Fitting a minibinder to a DUF3052 family protein

An exposed stretch of β-strand, flanked by charged helices, poses an awkward chemical problem. Its backbone and polar side chains are already well served by water, so a binder must replace the hydrogen bonds it displaces while covering what nonpolar surface it can find. That is the situation at this site on a DUF3052 family protein from a Euryarchaeota archaeon, and the binder is a helical protein of 92 residues.

Target sequence: MAVPGFLRKLGGRPGDVLLVPDPDLRPFAAGTAVVRKAPREGKVRGVVFRPRRRDEIPQDLRRYRELIEEDGFIWAVIPKKAAIEALGRDVTFEDVIELALRTDLVDNKTLTFSEREYGVRLVVRRHLRR

Starting binder: QKELIKLVRKHFKKSYEESKGLTEEILRMVREIKPRSILVDSIRQRREENPEMDEEDLVENYFESLIVLFDGLDDEQLEILMKKLKKYLKEN

Backbone model:
């Protein structure tokens, strides 16, 4: 079921290719060519994913950074504090930002996804794009 | 936390300049409470990385970012912030 108007807030456009591994996040990307797995060739416009563990975030970001277009984006969807126990995912907004800043990524946008989750958009820093 | 969000929403004005100004004051207050906050630094730098975002989208981005910032504060910190914000709003 599509979430009206949410694609624009993600920074996506109709026809973009977005990698969304989690099925229940795909309605947020409705209107794009959603793929479940990284394509063999080419890049994607964006990624929308859920970090599972702090210690996996650096590998996740390295892989996704290589998959996105230079002006593309990565959305990390994270539990709100009150939802951490219920969702079993103790990964914070600060974890994602701290680890992204060790790379050539920077956060540039925040969105509420649901009552239990919000997301941060990561992009290649403007001065490094070419 | 819900009371703080309501107060911010009530005073989060329609103009970009007013919303930006209030956001900057809130970030200053949080810095006094939590001197090492990566989120405060992150929010301050987002204008540079969003040159295409129009003023309405920037205002929404500021508001959404403050919600996350408040979610990262404990009850004592939230009480301190609420007191500082109420004082600021009364004086301005």

The structures and binding effects that follow are all computed, and would need confirming by experiment.

The binder engages mainly through its third and fourth helices. Helix 3 runs from the target helix bearing Glu94 and Ile97 to the strand residues around Asp107. Helix 4 follows the target's Asn108 to Thr112 and ends near its Lys81 and Tyr118. In each round, a script makes one or more substitutions in the incumbent, the best design so far.

Round 1 makes E48Q, after which the binder is predicted to grip the target about as tightly as the incumbent does. Glu48, on binder helix 3, only grazes the target's Arg126, and glutamine does the same. With no salt bridge to lose, the charge appears dispensable. The starting design stays.

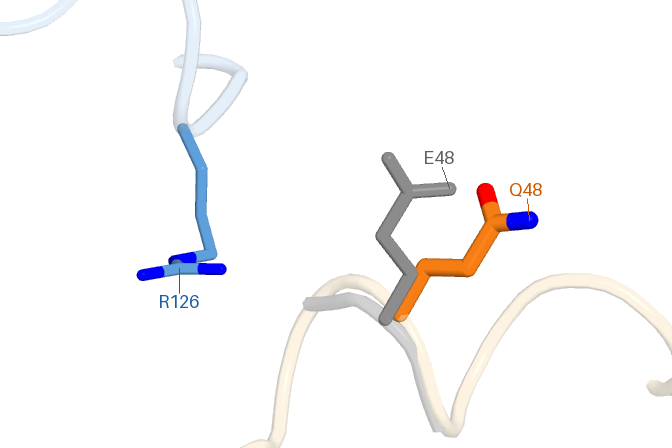
E48Q beside the target's Arg126, with the old side chain in gray, the new one in orange and target residues in blue. The close-ups each come from a single predicted structure, whose polar contacts are dashed; only those that persist from model to model count as bonds in the text.

Round 2 combines R9E, R46W and N61D, and in simulations this variant is predicted to bind far less favorably than the incumbent. It has no reliable docked position, so only the original contacts can guide us. The binder's Arg9 has no lasting contact, but its Arg46, on helix 3, forms a salt bridge with the target's Asp107, lies against Asn108 and Lys109, and hydrogen-bonds to Thr110. Its Asn61, on helix 4, bonds to the target backbone at Asn108 and Thr110. Either central change could be responsible.

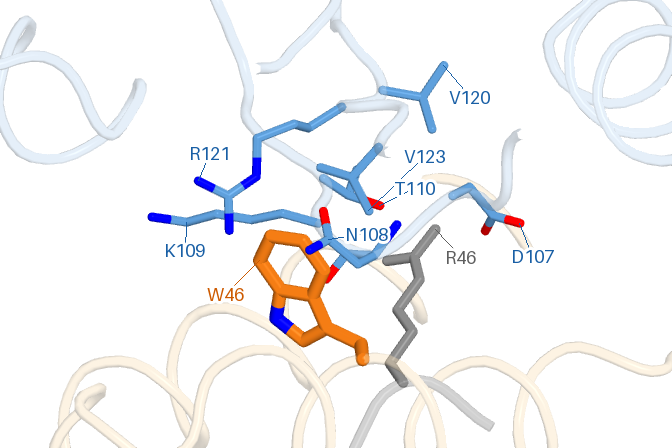
R46W, laid onto the earlier design's pose, near the target's Asp107, Asn108, Lys109 and Thr110.

Round 3 brings Y16F, I38K and P51E, and the modelled variant looks like neither a better nor a worse binder than the incumbent. Position 16 stays out of the interface. The binder's Ile38, on helix 3, rests on the target's Glu94, Ile97, Glu98 and Leu101, whereas lysine retains only a backbone hydrogen bond to Glu94. In the loop after that helix, Glu51 preserves the proline's contact with the target's Arg126 and adds a salt bridge. Loss and gain may cancel, and none of the three is kept.

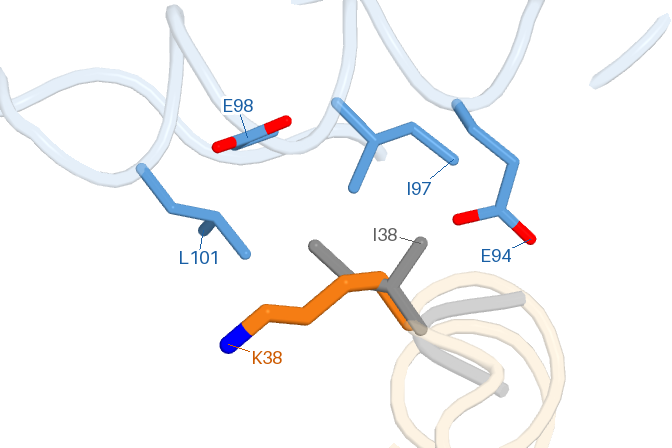
I38K opposite the target's Glu94, Ile97, Glu98 and Leu101.

With R46A alone, in round 4, the binder is expected to hold on about as tightly as the incumbent. Alanine still touches the target's Asn108, but the salt bridge to Asp107 and the bond to Thr110 disappear, and the binder's Asn50 and Asn61 each give up a bond to Asn108. The contacts do not explain such tolerance. Perhaps the arginine's interactions only just repay the cost of desolvating and ordering it. Arg46 remains in the incumbent.

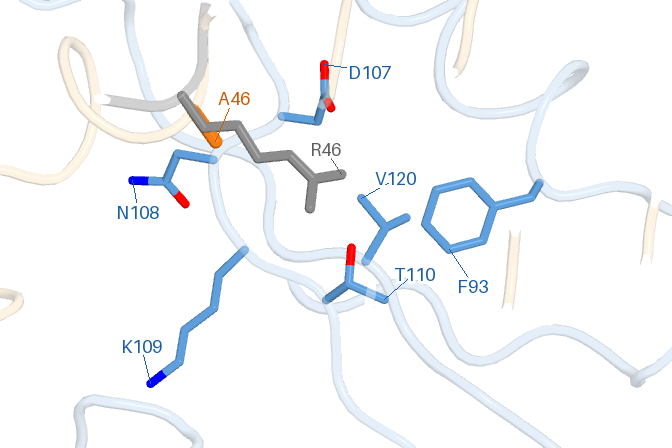
R46A with the target's Phe93 and its strand from Asp107 to Thr110.

Round 5 tests R46K, N61R and E64Y, and the variant's computed binding is much less favorable than the incumbent's. No dependable complex emerges. Besides Arg46 and Asn61, it replaces the binder's Glu64, which sits on helix 4 against the target's Thr110 and hydrogen-bonds to the side chain and backbone of Thr112. Since position 46 tolerates alanine, I suspect the bulkier residues at 61 and 64, though this round cannot separate them.

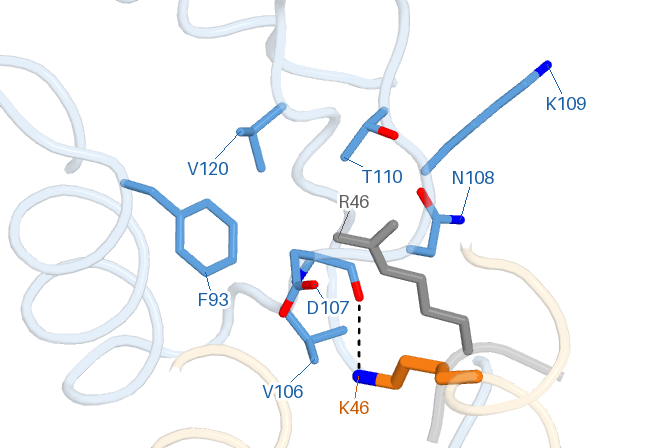
R46K near the target's Val106, Asp107, Asn108, Lys109 and Thr110.

In round 6, the E64N variant looks, by prediction, about level with the incumbent. The shorter asparagine keeps a hydrogen bond to the target's Thr112, takes its backbone bond from Thr110 instead, and touches both Thr110 and Leu111. Elsewhere, the binder's Asn61 loses its bond to the target's Asn108 backbone, and Val68 leaves Thr110. A neutral polar group evidently can serve here, but the incumbent is unchanged.

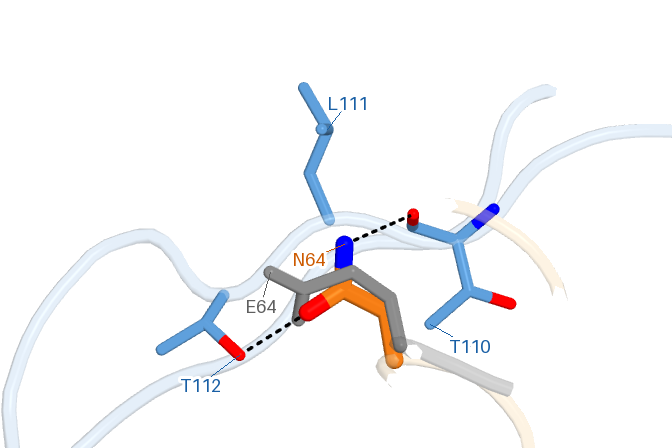
E64N alongside the target's Thr110, Leu111 and Thr112.

Once N61Y is made in round 7, the binder is predicted to grip more loosely than the incumbent. Tyrosine still leans on the target's Lys109 but makes neither of the asparagine's bonds to the strand backbone. The surroundings shift too: the binder's Arg46 trades packing on the target's Asn108 and Lys109 for Val106, Ile38 leaves the target's Leu101, and Ile67 meets its Tyr118. The ring probably cannot fit where a small amide reaches the main chain, and Asn61 stays.

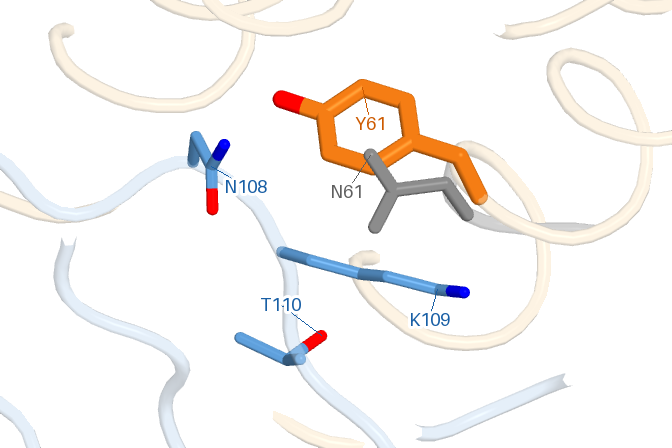
N61Y facing the target's Asn108, Lys109 and Thr110.

Round 8 tries L85F, which simulations predict to bind as favorably as the incumbent. Neither leucine nor phenylalanine at this position on binder helix 5 makes lasting contact with the target, so an unchanged result is unsurprising. The substitution is not carried forward.

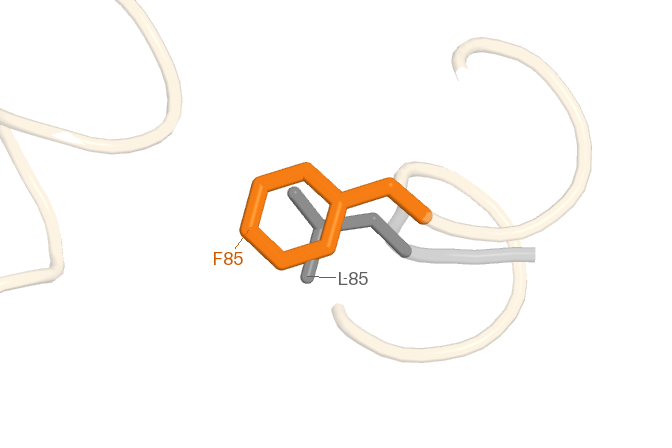
L85F, with no target residue close enough to be drawn.

Round 9 introduces E64K, and the variant looks like a far worse binder than the incumbent in the prediction. No trustworthy pose remains to inspect. Glutamate and asparagine can both accept hydrogen bonds around the target's Thr112, while the lysine side chain can only donate them. It also brings positive charge toward the target's Lys9. Either could explain the difference.

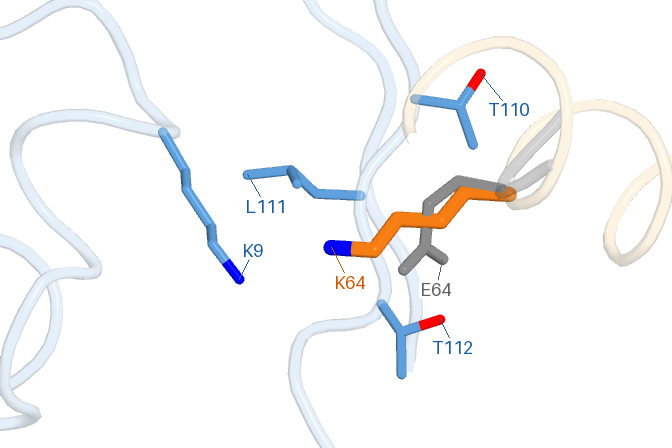
E64K, superimposed on the earlier design's pose, with the target's Lys9, Thr110, Leu111 and Thr112.

With N61D by itself, in round 10, the expected grip is far looser than the incumbent's. The binder again fails to settle convincingly on the target. Aspartate is nearly the shape of asparagine, but it cannot donate a hydrogen bond, and it would put a charge against the backbone of the target's Asn108 and Thr110. Together with the tyrosine result, this suggests that both size and amide chemistry matter. This change alone could also account for round 2.

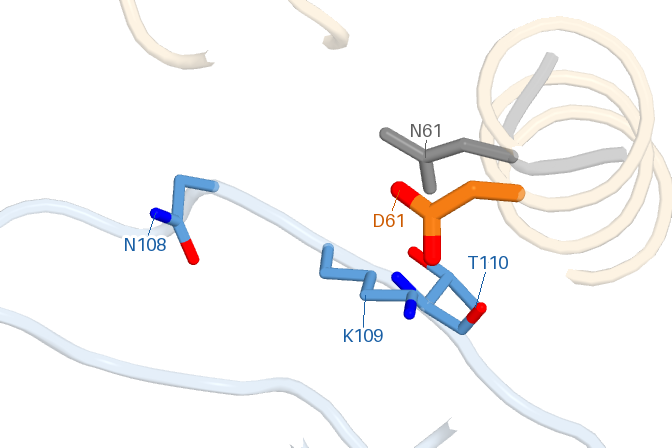
N61D, placed on the earlier design's pose, next to the target's Asn108, Lys109 and Thr110.

Round 11 joins K34H, I38K and D71Y, and the modelled complex is much less favorable than the incumbent's. The binder's Lys34, in the loop before helix 3, pairs with the target's Glu94, a contact histidine does not sustain. Lys38 rests only on Glu94. At the end of helix 4, the binder's Asp71 hydrogen-bonds to the target's Lys81 and Tyr118; tyrosine keeps a backbone link to Lys81 and lies against Lys80 and Thr112, but loses Tyr118. The binder's Glu60, Asn61 and Glu64 also shed contacts. The damage is widespread and cannot be assigned to one substitution.

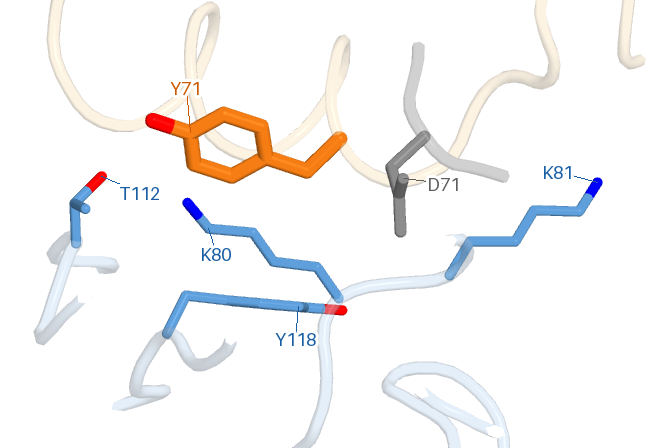
D71Y among the target's Lys80, Lys81, Thr112 and Tyr118.

Round 12 makes L39K, D57W and D71I, and the computed variant looks far worse than the incumbent. Its placement on the target is too uncertain to read. The binder's Leu39 on helix 3 only skims the target's Phe93, Glu94 and Ile97, its Asp57 on helix 4 pairs with the target's Arg8, and isoleucine cannot reproduce Asp71's side-chain hydrogen bonds. Removing acids that face basic residues while adding a lysine beside nonpolar ones plausibly compounds the harm.

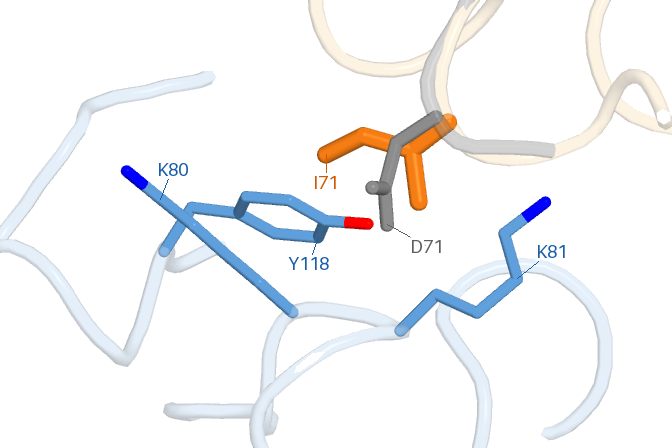
D71I, laid onto the earlier design's pose, near the target's Lys80, Lys81 and Tyr118.

Once S37N, V68I and D71K are made in round 13, the binder should, by prediction, grip far more loosely than the incumbent. There is no credible bound arrangement. The binder's loop residue Ser37 only brushes the target's Glu94, but Val68 on helix 4 nestles against the target's Phe93, Thr110 and Tyr118, where isoleucine might be crowded. Lys71 would face the target's Lys80 and Lys81. Every replacement of Asp71 so far accompanies a large loss, though always with other changes.

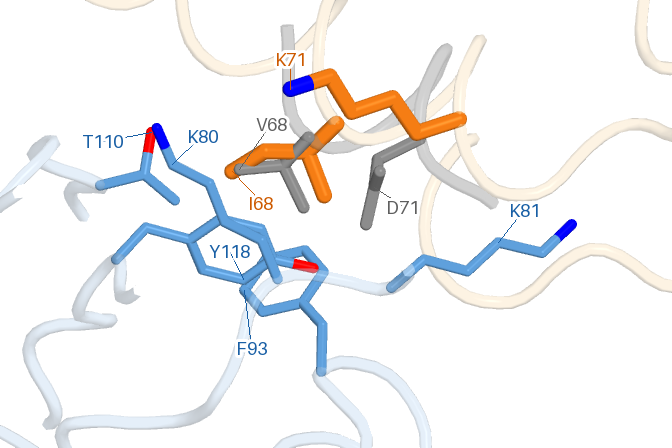
V68I and D71K with the target's Lys80, Lys81, Phe93, Thr110 and Tyr118.

Round 14 combines K34P, E64R and S65G, and in simulations the variant's predicted binding is far less favorable than the incumbent's. It too lacks a well-defined pose. Proline removes the binder lysine that pairs with the target's Glu94, while glycine removes Ser65's hydrogen bond to the target's Thr110 and may loosen helix 4. Arginine at 64 echoes the lysine of round 9, although its share of the loss is unknown.

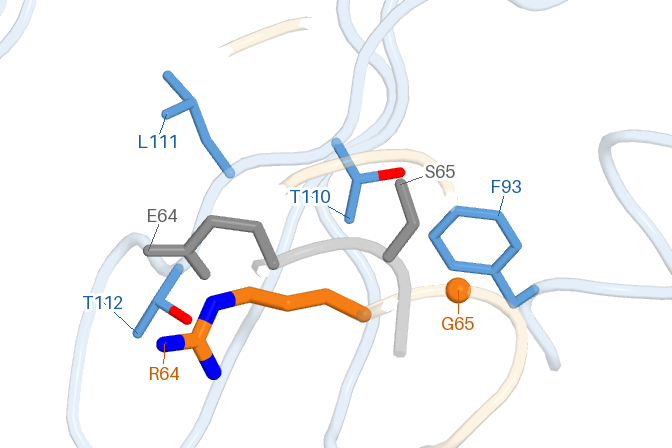
E64R and S65G, set on the earlier design's pose, beside the target's Phe93, Thr110, Leu111 and Thr112.

In round 15, the I38F variant looks like a better binder than the incumbent in the prediction. Phenylalanine lies against the target's Ile97 and Glu98, and its backbone hydrogen-bonds to Glu94. The binder's Ser37 and the backbone of Leu39 now bond to Glu94 as well, and Leu39 settles onto Ile97. The larger nonpolar side chain seems to seat the start of helix 3 so that its free backbone NH groups meet the target's carboxylate. That apparently outweighs losing the binder's Glu49 bond to the target's Arg126 backbone and its Glu60 salt bridge to the target's Lys9. I38F becomes the incumbent.

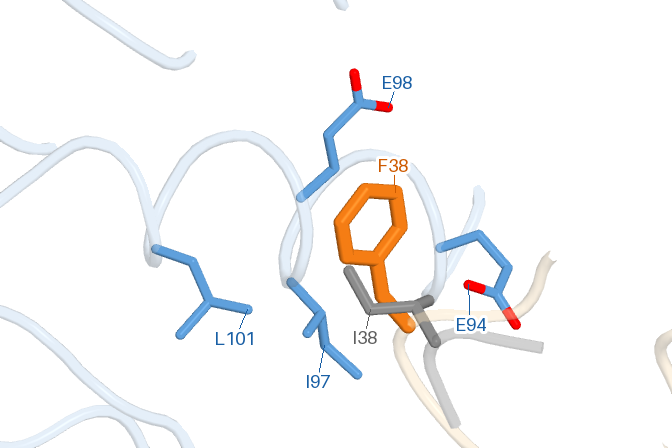
I38F against the target's Glu94, Ile97, Glu98 and Leu101.

With I43G, E52D and E55P added in round 16, the predicted grip is far looser than the new incumbent's. None of these binder positions touches the target steadily, before or after. Yet Ser37, Phe38 and Leu39 all lose their hydrogen bonds to the target's Glu94, although Phe38 now packs against it and the binder's Glu49 returns to the target's Arg126. The effect is presumably indirect: glycine within helix 3, or proline early in helix 4, may alter how the helices are presented.

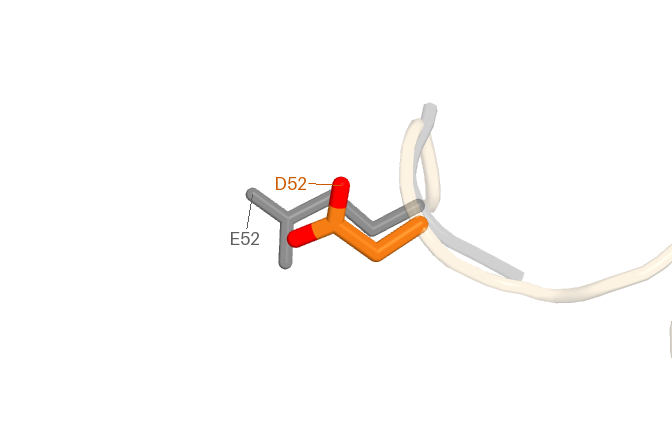
E52D, with no target residue near enough to appear.

Round 17 tests R46G, which is predicted to bind less favorably than the incumbent. Glycine scarcely reaches the target's Asp107 and Asn108. The binder's Asn50 loses its bond to the target's Arg121 and Asp71 loses one to Lys81, while Glu49 gains contact with the target's Arg125 and Arg126. Alanine was tolerated here, albeit before I38F, so the missing salt bridge is an unlikely sole cause. Glycine's poor helix propensity and lack of even a methyl group for packing fit both results better. Arg46 is retained.

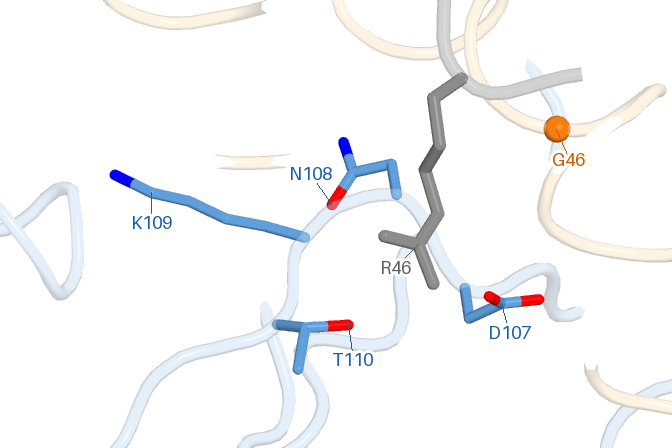
R46G opposite the target's Asp107, Asn108, Lys109 and Thr110.

Round 18 makes Q1S, E49L and E64N, and the modelled variant looks like a better binder than the incumbent. Serine at the binder's N-terminus gives up a glancing contact with the target's Tyr118. On helix 3, Glu49 touches the target's Val106 and bonds through its backbone to Asn108, whereas leucine packs against both. Asn64 rests on the target's Thr110 without the bonds to Thr112, and the binder's Glu60 regains its salt bridge to the target's Lys9. Leucine beside a valine is an attractive explanation, particularly as E64N was neutral earlier, but no variant isolates it. All three are carried forward.

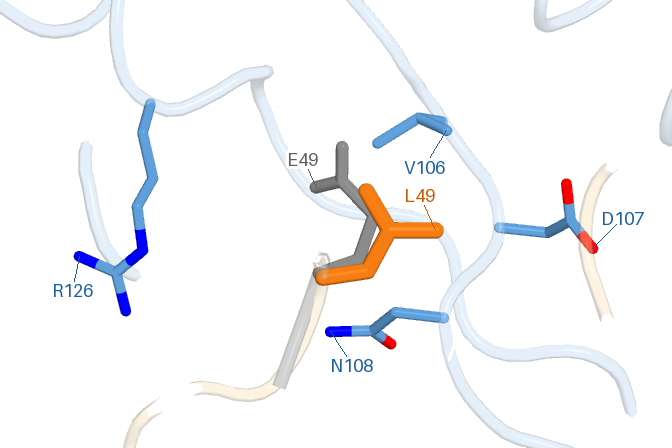
E49L beside the target's Val106, Asp107, Asn108 and Arg126.

The best design overall therefore carries Q1S, I38F, E49L and E64N. It is predicted to bind far better than the starting design, with a confidently modelled interface.

Final binder: SKELIKLVRKHFKKSYEESKGLTEEILRMVREIKPRSFLVDSIRQRRELNPEMDEEDLVENYFNSLIVLFDGLDDEQLEILMKKLKKYLKEN

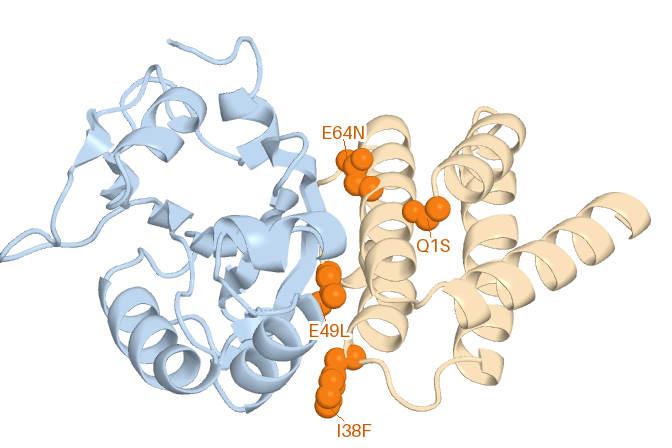
The final complex, with the target in pale blue, the binder in pale orange and the side chains that differ from the start as orange spheres.

The predictions favor a binder with a polar center and nonpolar contacts on its flanks. Asn61 has the clearest claim to be essential, as a small neutral amide bonding to the target backbone at Asn108 and Thr110. The binder's Ser42, Arg46, Asn50 and Ser65 complete that network, though position 46 also accepts alanine. Position 64 suits asparagine or glutamate. Position 38 prefers phenylalanine to isoleucine, covering the target's Ile97, Glu98 and Leu101 while the start of the helix meets Glu94. The final model also places the binder's Leu49 on the target's Val106, and its Leu39 and Val68 on Phe93. Acids at binder positions 52, 57, 60 and 71 face the target's Arg126, Arg8, Lys9 and Lys81 respectively, though none is tested alone.

The same predictions argue against aspartate or tyrosine at 61, positive charge at 64 and glycine at 46. More tentatively, they discourage replacing Asp71 or putting glycine or proline into the binding helices, even at positions that never touch the target.